Substitutions in a minibinder against an Amblyomma lipocalin-family protein

The target is a lipocalin/cytosolic fatty-acid binding domain-containing protein from Amblyomma.

Target sequence: MKCLVVAVVLALGATANTDKFSKQDLKKALASSKNLWTVERNFERDDEGGPVSCVYDERVSLEDDKYQFIHHYKVGGARIQLPLYGSLEEEKGNVVLYVKRNKEDKGNQHVLRALDKEKNCFILTYKNATSNVEQCSLHVPEEIVFSEGSAGAQCTKLYDQTCTEGIRRNIYNNECRENRS

Starting binder: QGRLTKEDALQRIVDRVRDELEEDPGMALDDAIEDVVDDLYDDLTRARKIAPDLSREDLVLNVRGWFRYDQ

Co-folded model of the target and the binder:
């Protein structure tokens, strides 16, 4: 009796956590909101020109596997808006978003590492040629960010479980909502 | 024919900056941006072809951001 109960519990526990993601999972998350906020990340970038805040991607279109968006951030009092292009691929068991400045470029590989199918928040990683640290960022639908004033507990947990390198930086604050262009 | 969006104005300036850097590869990026913005900003704003709240400084910073992206 006791051995059978223990075996059943162990078998259920052994199968409980096989998170697999498809391109469609990421596409659903990209479509879930007009704006996706980068709330947490473990890096600064030289190309941003200093500490940034209020980082979000405004969806322009999402057709087939092509995601057009405007990448927004605030640095030094200025608002930057970069039209960028993304293409979704599946490579070696990973869902990948290639992000590029020009349509004809191959783009830079951003790998989907985690996704909460209930909240539609997700983790992307990117390793550029010059960095020893893999960049890790949490992307959160605007409706969650605006209602919670943060990524919320469930999306924050996703970050904590996934982004284990570097120093966490919270780059969303309440003024981001009012300073949106 | 419509007015230029901010995105279209950005791309026009980016293309001109790219052309100037090809002609003079020793020119600093920031100098090329200022040159092109100096040539174009008054015409774009006077013709009302860009957004009314787009300052010259904001335009320069956005063009710089485009060129510096992931570099």
């Amino acid at each position: 009796m006791k051995c059978l109960v223990v075996a059943v519990v162990l078998a259920l526990g052994a199968t409980a956590n096989t998170d697999k993601f498809s391109k469609q999972d990421l596409k659903k998350a990209l479509a879930s909101s007009k704006n996706l906020w980068t709330v947490e990340r473990n890096f600064e970038r030289d190309d941003e020109g200093g500490p940034v805040s209020c980082v979000y991607d405004e969806r322009v279109s999402l057709e087939d596997d092509k995601y057009q968006f405007i990448h927004h951030y605030k640095v030094g009092g200025a608002r930057i808006q970069l039209p960028l292009y993304g293409s979704l691929e599946e490579e070696k068991g990973n869902v990948v978003l290639y992000v590029k400045r020009n349509k004809e470029d191959k783009g830079n590989q951003h790998v989907l590492r985690a996704l909460d199918k209930e909240k539609n928040c997700f983790i992307l990683t990117y390793k550029n040629a010059t960095s020893n640290v893999e960049q890790c960022s949490l992307h959160v639908p605007e409706e969650i960010v605006f209602s919670e004033g943060s990524a919320g507990a469930q999306c924050t947990k996703l970050y904590d479980q996934t982004c284990t390198e570097g120093i966490r930086r919270n780059i969303y604050n309440n003024e981001c909502r009012e300073n949106r262009s | 024919q419509g007015r230029l969006t901010k995105e279209d104005a950005l791309q026009r300036i980016v293309d001109r900056v790219r052309d100037e850097l090809e002609e003079d590869p020793g020119m600093a990026l920031d100098d090329a941006i200022e040159d092109v913005v100096d040539d174009l900003y008054d015409d774009l704003t006077r013709a009302r072809k860009i957004a009314p709240d787009l300052s010259r400084e904001d335009l320069v910073l956005n063009v710089r951001g485009w060129f510096r992206y992931d570099q």

All structures and binding effects here are computed, and none has been tested by experiment.

Problem 1. What does Arg18→Glu, in the binder's first helix, do to the starting design?

Solution. It is predicted to weaken binding, so Arg18 stays. The arginine only grazes target Asn102, and glutamate makes no lasting contact. Binder Trp66 also loses touch with Asn102. The charge reversal may matter, but these small changes do not establish a cause.

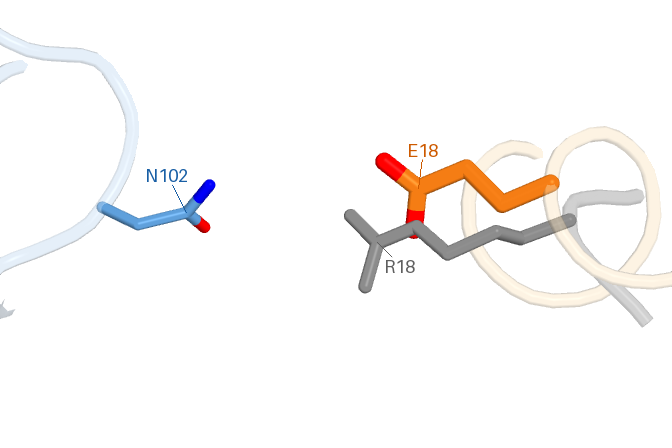
Arg18→Glu beside target Asn102, with the old side chain in gray, the new one in orange and target residues in blue. These views use one predicted model apiece and draw its polar contacts as dashes; the text counts only contacts that most of the models share.

Problem 2. How does Gly65→Ala, in the binder's third helix, compare with the start?

Solution. It is predicted to strengthen binding greatly and becomes the running best. Glycine brushes target Tyr73 and Leu82, whereas alanine rests against target Ile80. Binder Glu7 gains a hydrogen bond to target Tyr85, though Trp66 loses its Asn102 contact. The methyl group probably fills a small hydrophobic gap, and alanine also generally steadies a helix better than glycine.

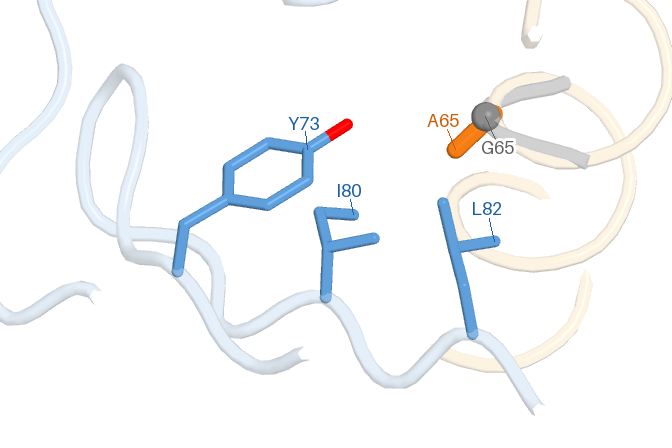
Gly65→Ala with target Tyr73, Ile80 and Leu82.

Problem 3. What follows from Ala65→Leu at the same binder position?

Solution. A large weakening of binding is predicted, and Ala65 is kept. The variant cannot be placed reliably on the target, so its contacts are unknown. A plausible inference is that the space beside target Ile80 is too small for leucine.

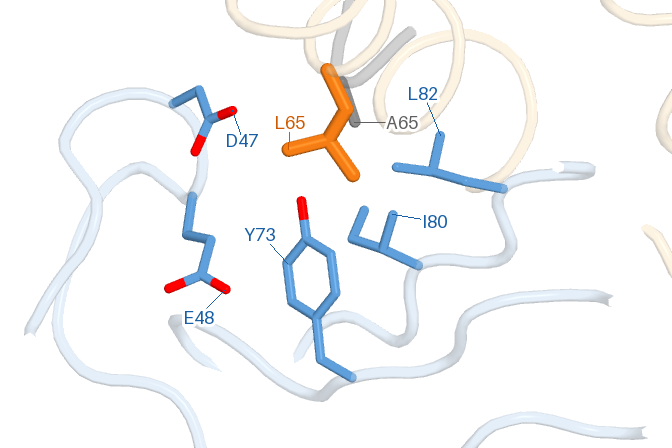
Ala65→Leu laid onto the earlier design's pose, with target Asp47, Glu48, Tyr73, Ile80 and Leu82.

Problem 4. How does the binder fare with Ala65→Glu?

Solution. This is predicted to weaken binding, so alanine remains. Glutamate still meets target Ile80 and adds a salt bridge to target Arg45 and a hydrogen bond to target Tyr73. Binder Arg68 pairs with target Asp47 but nears the like-charged Arg45, and binder Glu7 leaves target Tyr85. The new polar bonds may only partly repay the cost of fitting a larger, charged group into a tight space.

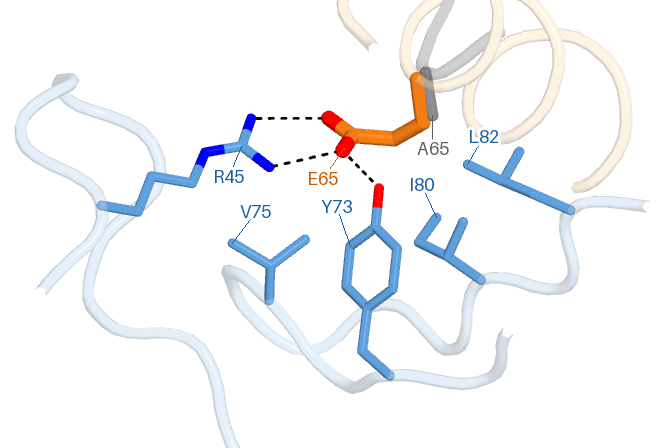
Ala65→Glu with target Arg45, Tyr73, Val75, Ile80 and Leu82.

Problem 5. What is the effect of Thr45→Lys in the binder's second helix?

Solution. The substitution is predicted to strengthen binding and joins Ala65 in the running best. Neither residue maintains contact with the target. Elsewhere, binder Arg3 now meets target Ile70 and binder Leu4 meets target Arg79 and Gln81, while Glu7 loses its packing against Tyr85. The benefit appears indirect, perhaps because lysine suits a helix better than β-branched threonine.

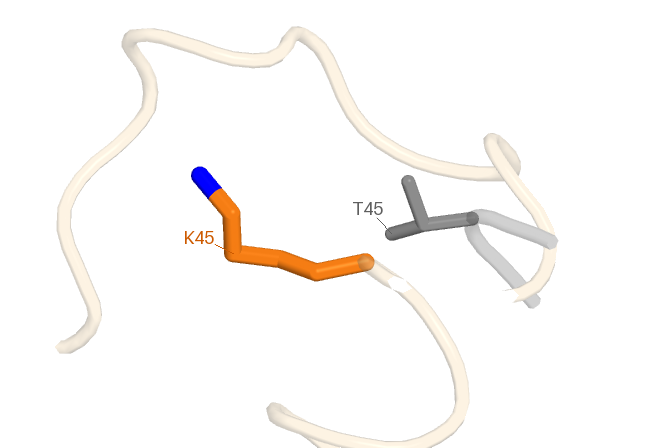
Thr45→Lys, with no target residue near enough to draw.

Problem 6. Does Trp66→Leu, in the binder's third helix, alter binding?

Solution. Predicted binding is about the same, and Trp66 stays. In the running best, tryptophan lies against target Arg101 and Asn102. Leucine lies against Arg101 and Leu82 and preserves the backbone hydrogen bond to Arg101, while binder Arg18 picks up a hydrogen bond to Asn102. The large ring seems dispensable when another hydrophobic group takes its place.

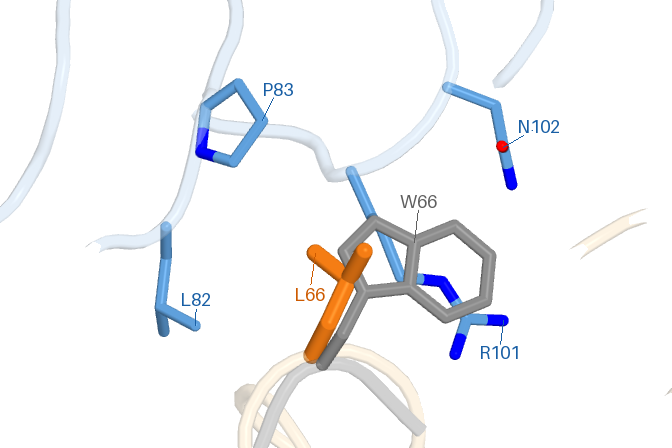
Trp66→Leu with target Leu82, Pro83, Arg101 and Asn102.

Problem 7. What happens with Leu61→Arg, also in the binder's third helix?

Solution. It is predicted to weaken binding sharply and is dropped. Leucine lightly touches target Ala78 and Ile80. Arginine contacts Ala78 and hydrogen bonds to the backbone of target Glu48, Val75 and Gly76. Binder Arg64 and Arg68 gain salt bridges, but binder Asp70 loses its hydrogen bonds to target Asp47 and Tyr126. Burying a charge beside nonpolar residues may cost more than the new bonds return.

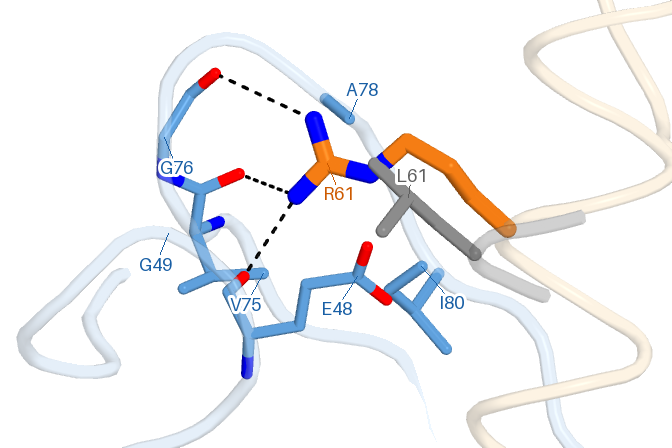
Leu61→Arg with target Glu48, Gly49, Val75, Gly76, Ala78 and Ile80.

Problem 8. How does Asn62→Met, one residue along the binder's helix, perform?

Solution. The models predict weaker binding, so Asn62 is retained. Asparagine hydrogen bonds to the backbone of target Arg79 and Gln81 and nestles against Ile80, all on one strand. Methionine merely touches Gln81, and binder Arg3 and Leu4 lose their respective contacts with target Ile70 and Arg79. An amide can both donate and accept hydrogen bonds, which probably suits this exposed backbone.

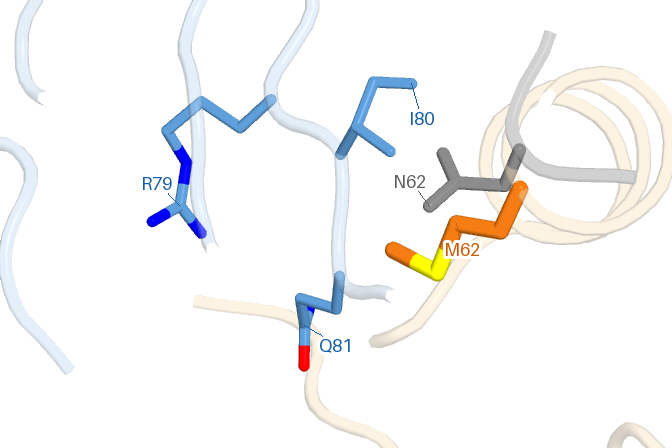
Asn62→Met with target Arg79, Ile80 and Gln81.

Problem 9. What does the binder substitution Asn62→Val do?

Solution. It is predicted to weaken binding severely and is not kept. Valine retains the contact with target Ile80 but forms neither backbone hydrogen bond, and binder Leu4 again leaves target Arg79. Binder Trp66 and Tyr69 gain contact with target Leu82, yet hydrophobic packing apparently cannot replace the amide's bonds.

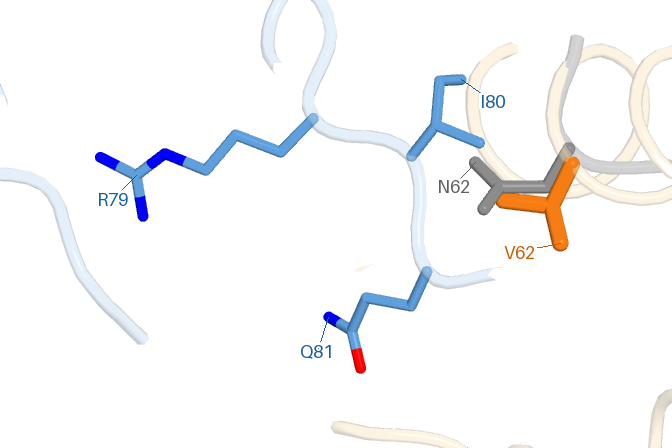
Asn62→Val with target Arg79, Ile80 and Gln81.

Problem 10. What comes of Leu4→Tyr in the binder's N-terminal loop?

Solution. Binding is predicted to weaken, leaving Leu4 in place. Leucine fits against target Arg79 and Gln81, and its backbone hydrogen bonds to Gln81. Tyrosine only skims Gln81. Its bulky ring may keep the loop from settling against the strand.

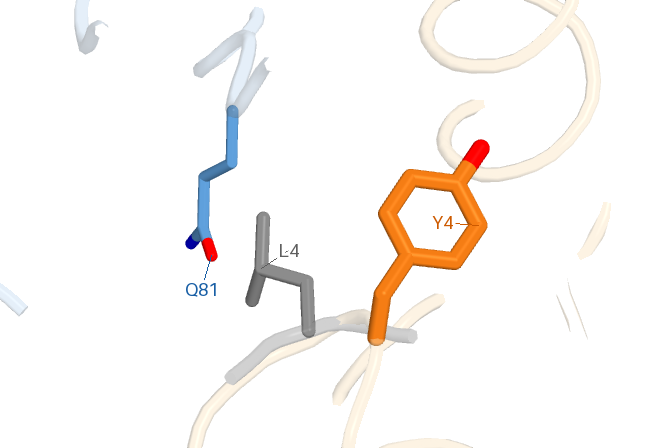
Leu4→Tyr beside target Gln81, with the old binder laid onto the new pose.

Problem 11. How does Tyr69→Phe, in the binder's C-terminal loop, affect binding?

Solution. Little change is predicted, and the running best keeps Tyr69. Tyrosine contacts target Leu84 and Arg101, while phenylalanine sits among Leu82, Leu84 and Val99. Binder Asp70 loses its hydrogen bond to target Tyr126. The hydroxyl seems unnecessary on this largely hydrophobic patch.

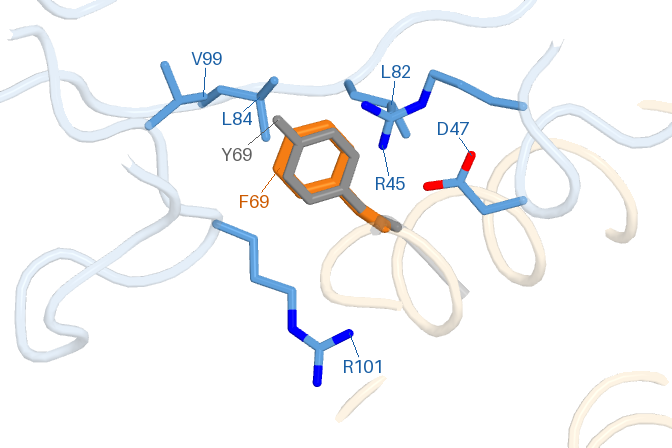
Tyr69→Phe with target Arg45, Asp47, Leu82, Leu84, Val99 and Arg101.

Problem 12. What is the result of Arg3→Glu near the binder's N-terminus?

Solution. Predicted binding holds about steady, so Arg3 stays. Arginine leans on target Ile70, whereas glutamate just brushes target Gln81. Tolerance of a full charge reversal suggests that this side chain contributes little.

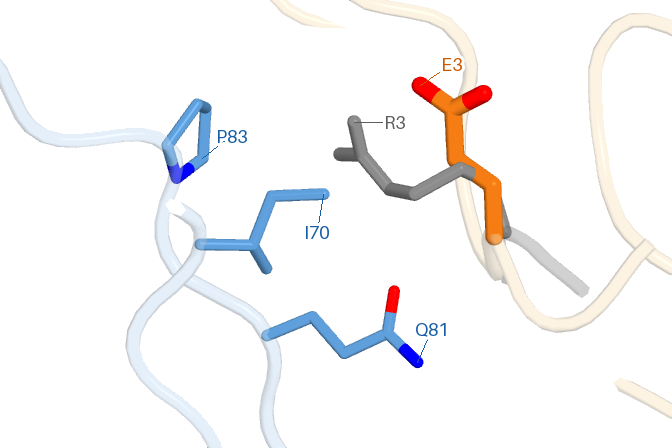
Arg3→Glu with target Ile70, Gln81 and Pro83.

Problem 13. Back in the binder's first helix, what does Arg18→Ala do?

Solution. It leaves predicted binding essentially unchanged and is not adopted. Only a glancing contact with target Asn102 disappears. The loss in round 1 therefore probably came from adding glutamate rather than removing arginine, although that round used an earlier design.

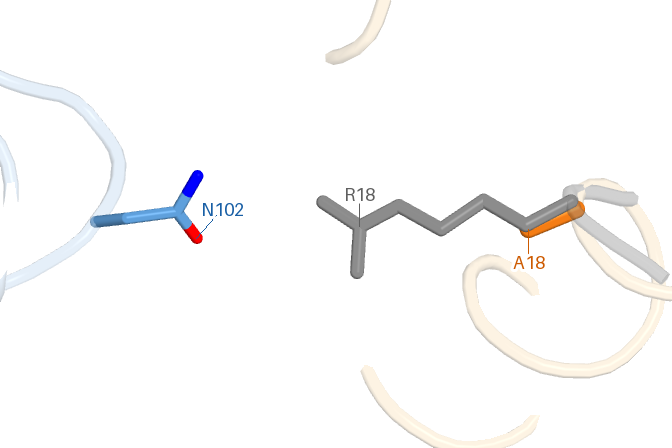
Arg18→Ala beside target Asn102.

Problem 14. How does the binder respond to Asn62→Ser?

Solution. Serine is predicted to weaken binding greatly, so asparagine stays. It keeps the hydrogen bond to the backbone of target Gln81 but loses the bond to Arg79 and the contact with Ile80. Binder Leu4 also comes away from Arg79 and Gln81. Taken with methionine and valine, this suggests that the site needs both the reach and the paired hydrogen bonds of the amide.

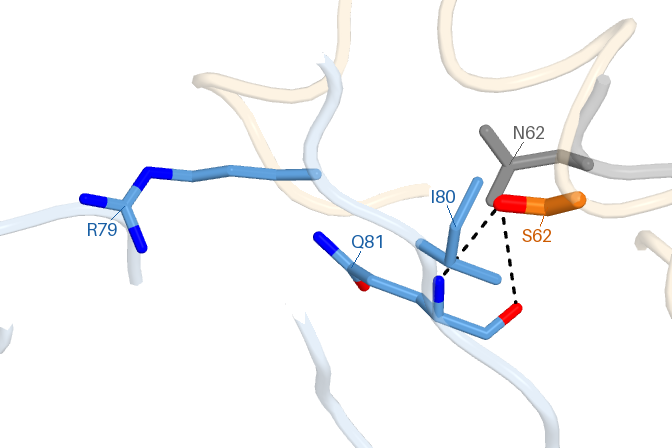
Asn62→Ser with target Arg79, Ile80 and Gln81.

Problem 15. What does Thr5→Val do in the binder's N-terminal loop?

Solution. This substitution is predicted to strengthen binding and enters the running best. It exchanges a hydroxyl for a methyl group, and neither side chain stays in touch with the target. The contacts do not explain the gain.

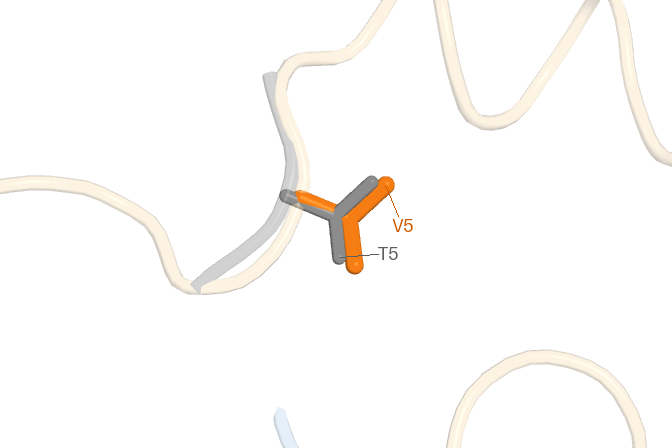
Thr5→Val, with no target residue within drawing range.

The best design overall combines Gly65→Ala, Thr45→Lys and Thr5→Val. Its modeled interface is confident, and it is predicted to bind far more strongly than the start.

Final binder: QGRLVKEDALQRIVDRVRDELEEDPGMALDDAIEDVVDDLYDDLKRARKIAPDLSREDLVLNVRAWFRYDQ

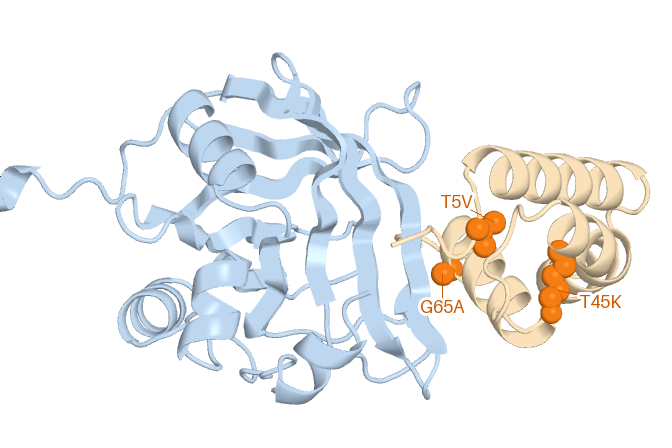
The final complex, with the target in pale blue, the binder in pale orange and side chains that differ from the start as orange spheres.

The predictions favor a binder that fits closely along the target strand from Arg79 to Gln81. Binder position 62 wants asparagine to bond with that backbone, position 65 wants a small alanine, and positions 4 and 61 do better with leucine than with tyrosine and arginine, respectively. Binder positions 66 and 69 cover the surface around target Arg101 and Leu84, and each accepts either hydrophobic residue tried there. Away from the interface, binder Lys45 and Val5 are favored.

The predictions argue against larger residues at binder position 65, methionine, valine or serine at 62, and glutamate at 18. They also warn against judging by new polar contacts alone, since Glu65 and Arg61 each add some and still weaken predicted binding.